The target is a DUF2795 domain-containing protein from Saccharothrix.

Target sequence: MPEPTVRDHLRDCLAEVAFPASRNTLLDAAIGHGDPTAVQALREIPKRDYADLSAVFAAVSAEDPGA

Starting minibinder: KKTIKEKIVIIALMIFLMLYRRMNDDDDDEDLEITAEAEETDGGTVTVTITIGGKTITFYAPLDYEDNDEIYDSIEEKIKKALA

Predicted complex (target, then binder):
Amino acid sequence: MPEPTVRDHLRDCLAEVAFPASRNTLLDAAIGHGDPTAVQALREIPKRDYADLSAVFAAVSAEDPGA
Amino acid sequence: KKTIKEKIVIIALMIFLMLYRRMNDDDDDEDLEITAEAEETDGGTVTVTITIGGKTITFYAPLDYEDNDEIYDSIEEKIKKALA
């Protein structure tokens, strides 16, 4: 799970997005909301289509590698 | 729906505000003056002027970016150069 603050920002920005959606579509939504936290998180996930918001959360969490 | 020009301004504002807040180290809810304008020029470019708290940057950007990553990377670099 991504950090709670990041998850809240993503949920807010992506609430209107029709899935499945490309990463560029997700970025477009976050930019339209003017949310730098969501934009920064989305820029770090792989360029592919995402089936739903849960898939986006999983991708964002995977960008935080354990040590 | 945001146009390319509108996205350029929004992205520039986000980046500049983040950098401005880091430089000022200030979280207070003050009367921050924020203005942003974009004016298209001949040949498919835009002149972007942004003022936050009395600090102003100006740069040119094209309107033919292919995706949002290209916009973000380009605008970030331009702002960092303007503030250097």

All structures and binding outcomes here are computed predictions, not measurements.

## Step 1: K1S and I10F

Binder K1 makes no lasting contact, while I10, in the first helix, rests on target I31. Against the starting design, K1S with I10F is predicted to give a better binder, and it becomes the reference.

S1 stays out of the interface, but F10 reaches target I31, G34, D35 and P36. The broad ring probably covers this shallow patch more fully, though the substitutions are not tested separately.

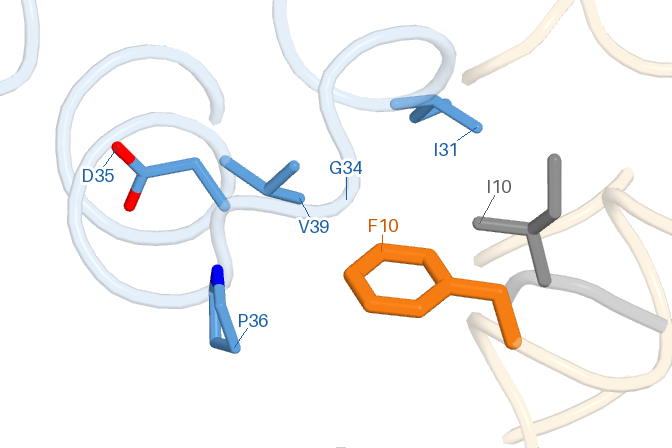
I10F beside target I31, G34, D35, P36 and V39, with the old side chain gray, the new one orange and target residues blue. Each close-up shows one of several predicted models, with close polar atoms joined by dashes; a bond that most other predictions lack is treated as absent in the text.

## Step 2: K2L and L63D

Binder K2 lies against target I31 and G32 and hydrogen-bonds to the G32 backbone; loop residue L63 is outside the interface. With K2L and L63D, predicted affinity drops sharply.

L2 keeps both neighbours but cannot make the hydrogen bond, and F10 slips off target G34 and P36. D63 touches no target residue, although replacing leucine with a charge might unsettle the binder's fold.

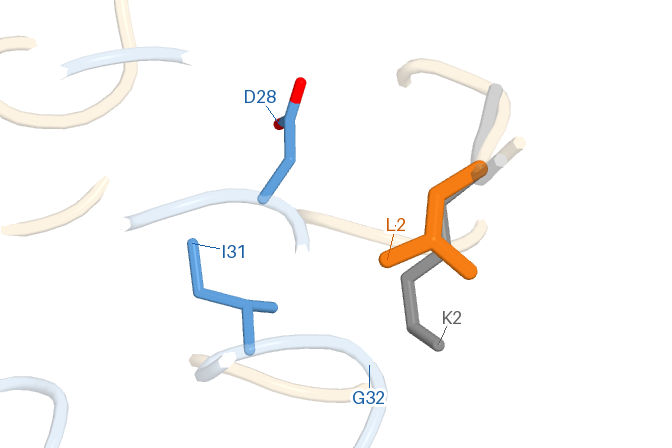
K2L near target D28, I31 and G32, with the old binder laid onto the new pose.

## Step 3: K7R, F10K, D69F and Y72F

Binder K7 forms a salt bridge with target D28, and F10 covers the I31 to P36 patch. In the second helix, D69 pairs with target R23 and R43, and Y72 leans on V39 and R43. This variant, set against the reference, is a far weaker binder in the prediction.

No reliable complex emerges. Burdening a mostly nonpolar patch with lysine and removing the acid between two arginines are both plausible causes.

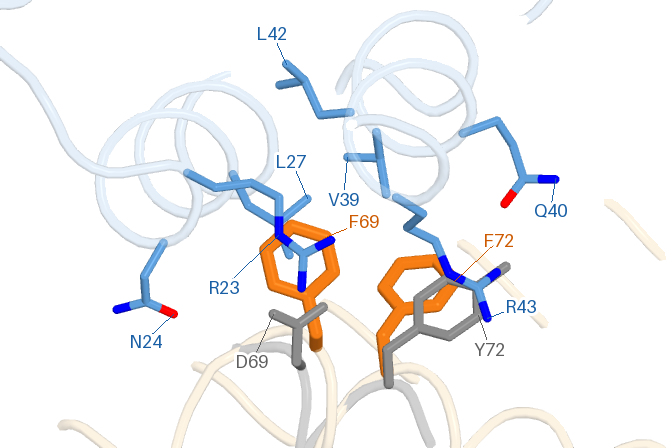
D69F and Y72F with target R23, N24, L27, V39, Q40, L42 and R43.

## Step 4: K7A, F10R, N68H and Y72I

Besides K7, F10 and Y72, this step changes binder N68, which hydrogen-bonds to target N24 and D28 and sits against L27 and I31. Together the substitutions are predicted to leave a much poorer binder.

Its placement is uncertain. Losing a salt bridge, two aromatic rings and the asparagine's amide probably removes too much at once.

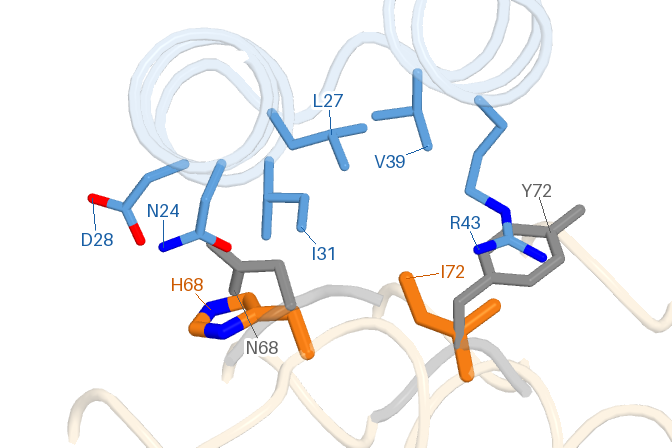
N68H and Y72I laid onto the earlier pose, near target N24, L27, D28, I31, V39 and R43.

## Step 5: K2L and I11Y

Binder K2 holds the backbone of target G32, while I11 only grazes I31. With K2L and I11Y, predicted affinity is about level, and the reference stays.

L2 contacts target D28, I31 and G32, and Y11 reaches I31 and V39. The added packing may offset the lost hydrogen bond. Since K2L is tolerated here, L63D becomes the likelier problem in step 2.

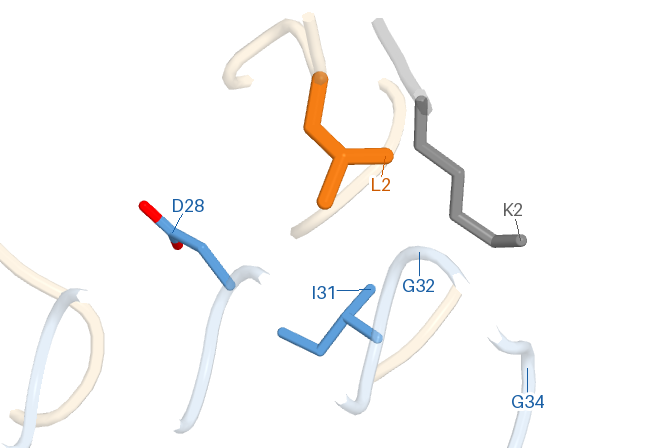
K2L beside target D28, I31, G32 and G34.

## Step 6: D42P and D73N

Binder D42 sits in a loop outside the interface, and D73 forms a salt bridge with target R43. The variant is expected to bind more weakly than the reference.

N73 still hydrogen-bonds to R43, but a neutral amide lacks the acid's charge attraction. That could explain the decline, as could strain from P42, which makes no target contact.

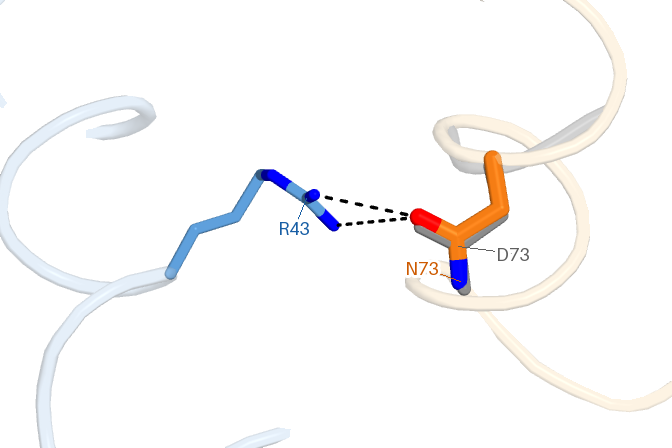
D73N beside target R43.

## Step 7: I11Y and N68E

Binder I11 brushes target I31, while N68 hydrogen-bonds to N24 and D28. Against the reference, I11Y with N68E is predicted to leave a far poorer binder.

Y11 spreads over target I31, V39 and R43. E68, however, loses the hydrogen bonds and brings a negative charge close to target D28, the likeliest source of the damage.

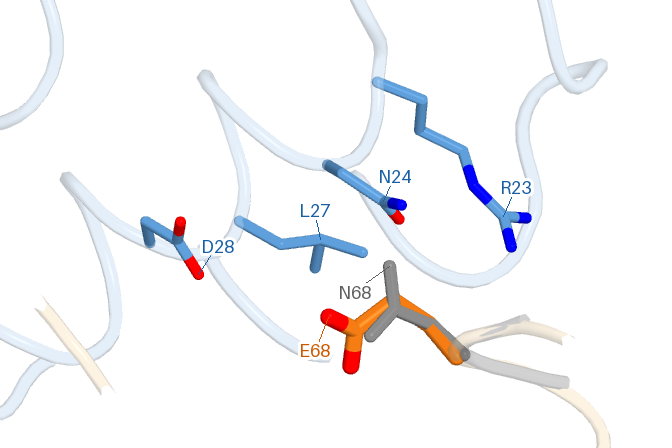
N68E near target R23, N24, L27 and D28, with the old binder laid onto the new pose.

## Step 8: I11Y and P62R

The slight contact of binder I11 with target I31 is changed again, together with P62, a loop residue that does not engage the target. Predicted affinity falls steeply.

Y11 meets target I31 and V39, but the binder shifts, and N68 loses its backbone-mediated hydrogen bonds with target N24. R62 makes no contact, so the proline may have helped shape the loop leading to N68.

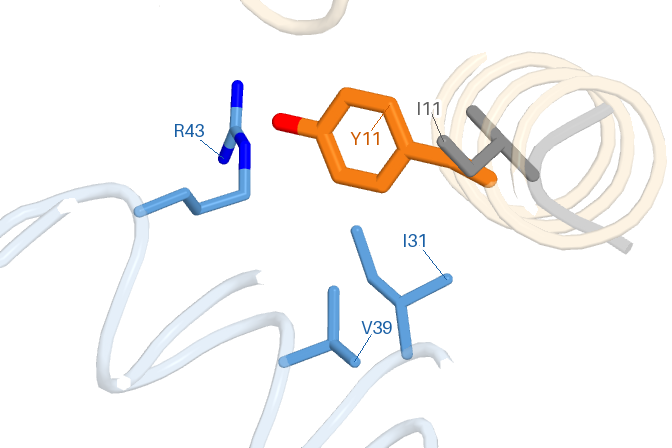
I11Y with target I31, V39 and R43.

## Step 9: K2L, M18Q, D67T and D73T

Binder K2 bonds to target G32, M18 rests on Q40, D67 skims N24, and D73 pairs with R43. This variant is modelled as a much weaker binder than the reference.

L2 stays on target I31 and G32, Q18 hydrogen-bonds to Q40, and T67 still skims N24. T73 hardly reaches R43. As in step 6, losing that salt bridge may contribute, and two acids are now gone from beside a basic part of the target.

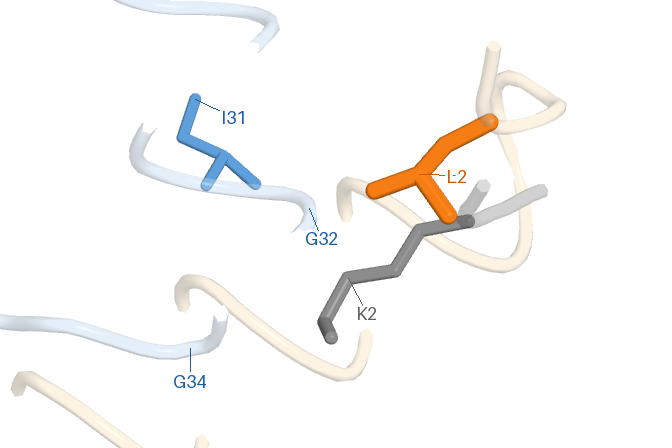
K2L beside target I31, G32 and G34.

## Step 10: I15R and N68E

Binder I15 has no regular target partner, whereas N68 is bonded to target N24 and D28. The pair of substitutions is predicted to give a far poorer binder.

The complex cannot be placed with confidence. Repulsion between E68 and target D28 would fit step 7, though R15 may add its own cost.

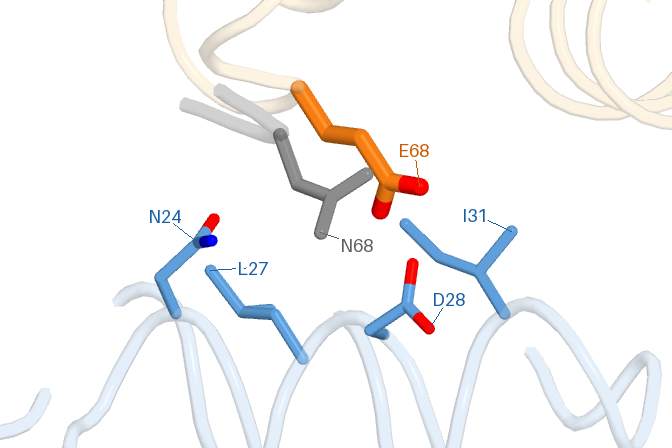
N68E laid onto the earlier pose, near target N24, L27, D28 and I31.

## Step 11: M14K and Y72E

Binder M14 lies across target P36, V39 and Q40, and Y72 adjoins V39 and R43. With M14K and Y72E, computed affinity goes far down.

The binder adopts a different pose, with K14 just grazing target I31 and E72 out of contact. Charged groups probably suit the nonpolar surface around V39 poorly, even with R43 nearby.

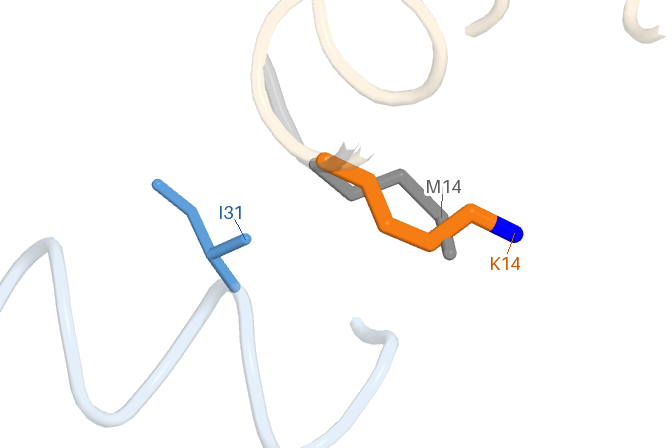
M14K near target I31, with the old binder laid onto the new pose.

## Step 12: K2E, K7E, I11Y and M14Q

Binder K2 and K7 engage target G32 and D28, I11 brushes I31, and M14 covers P36 and V39. Set against the reference, this variant is predicted to bind far more weakly.

No dependable pose is found. E7 would face target D28 with a like charge, and Q14 would offer a polar group to nonpolar neighbours; either could matter.

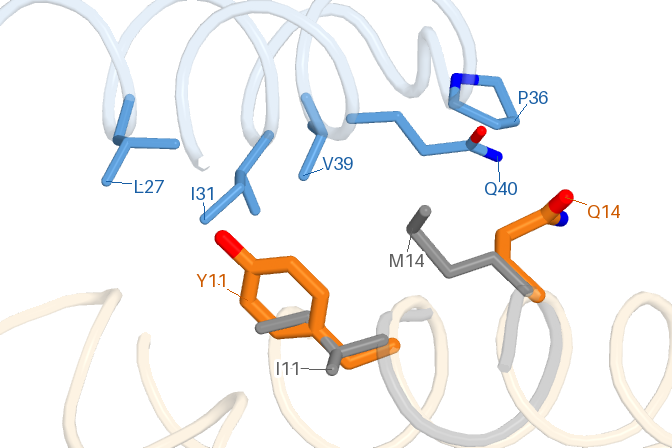
M14Q and I11Y laid onto the earlier pose, near target L27, I31, P36, V39 and Q40.

## Step 13: F10Y, M14Q, D69M and D73E

Binder F10 and M14 share the surface around target P36, while D69 and D73 both pair with R43. These substitutions are expected to leave a much poorer binder.

The binding geometry is unresolved. Making the first helix more polar while removing the charge at position 69 probably weakens both regions.

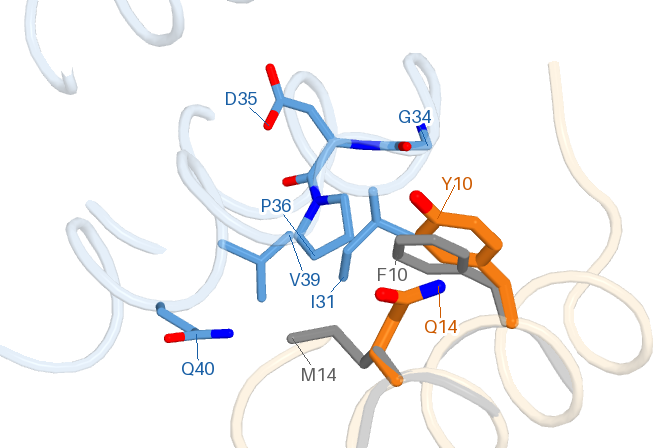
F10Y and M14Q laid onto the earlier pose, near target I31, G34, D35, P36, V39 and Q40.

## Step 14: K2L, I11Y, E40P and T47R

Binder K2 bonds to target G32 and I11 grazes I31; E40 and T47 sit on the binder's strands, clear of the target. Predicted affinity rises, and this variant becomes the reference.

L2 and Y11 make the same contacts as in step 5, where they brought no gain. The difference therefore seems to involve P40, R47 or both. Neither touches the target, so the contacts do not explain it.

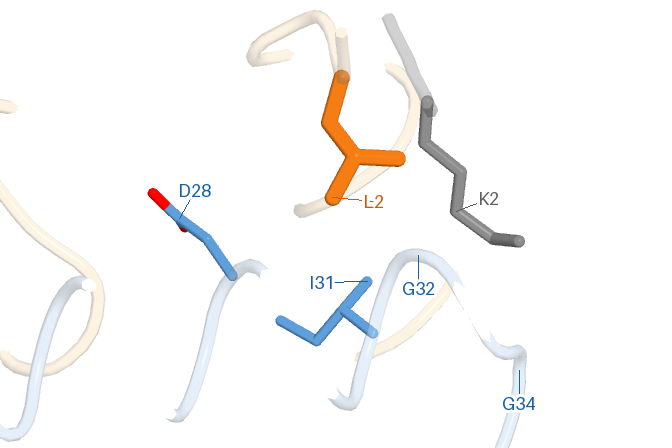
K2L beside target D28, I31, G32 and G34.

## Step 15: L2I, F10V, M18Y and D69E

Binder L2 and F10 flank target I31, M18 rests on Q40, and D69 now pairs with R23, R43 and K47. Compared with the new reference, the variant is a far weaker binder in the prediction.

No trustworthy pose results. Valine is probably too small to replace the ring, and glutamate may place its charge less well than aspartate.

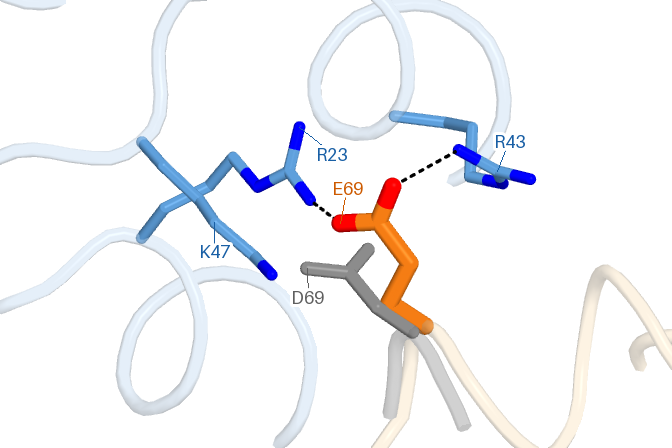
D69E with target R23, R43 and K47.

## Step 16: L2V, Y11V, D69S and D73E

Binder L2 and Y11 both touch target I31, D69 serves the basic cluster, and D73 now only just reaches R43. The four substitutions are predicted to leave a far poorer binder.

The pose is again uncertain. Smaller side chains would cover less of target I31, and serine cannot balance the cluster's charge.

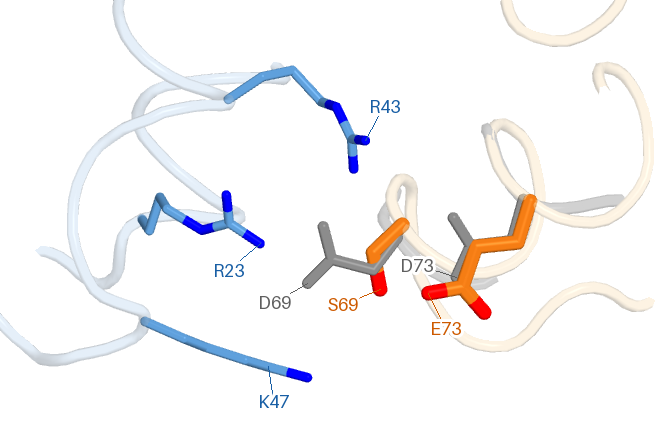
D69S and D73E laid onto the earlier pose, near target R23, R43 and K47.

## Step 17: K5R, V9A, I34A and N68V

Binder K5, V9 and I34 lie outside the interface, while N68 bonds to target N24 and D28. Expected affinity drops sharply.

The complex is not reliably defined. Valine cannot make the amide's hydrogen bonds, and the two alanines may also loosen the binder's fold.

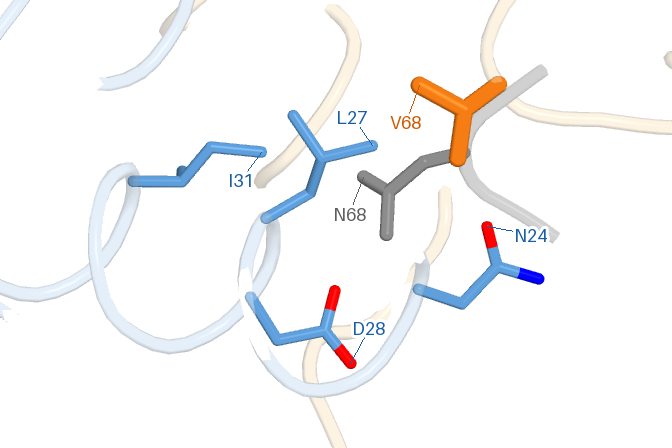
N68V with target N24, L27, D28 and I31.

## What the target asks of a binder

The best design comes from step 14 and carries K1S, K2L, I10F, I11Y, E40P and T47R. It has a confidently modelled interface and is predicted to bind far better than the start.

Final sequence: SLTIKEKIVFYALMIFLMLYRRMNDDDDDEDLEITAEAEPTDGGTVRVTITIGGKTITFYAPLDYEDNDEIYDSIEEKIKKALA

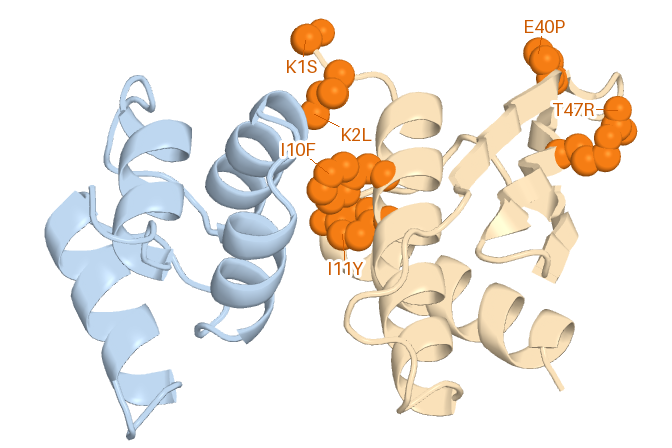
The final complex, with the target pale blue, the binder pale orange and side chains that differ from the start as orange spheres.

The predictions favor broad, uncharged cover over target I31, G34, P36 and V39, supplied by binder F10, Y11 and M14, with L2 and M18 at the edges. Beside this they favor matched polar partners: binder K7 for target D28, N68 for N24 and D28, and D69 for R23, R43 and K47. Binder D67 also pairs with K47, and an acid at position 73 appears useful near R43.

They disfavor charges at binder positions 10, 14 and 72, acids facing target D28, and replacing N68 or D69. Binder P62 and L63 also seem worth keeping despite lying outside the interface. Because every step combines substitutions, these preferences remain inferences.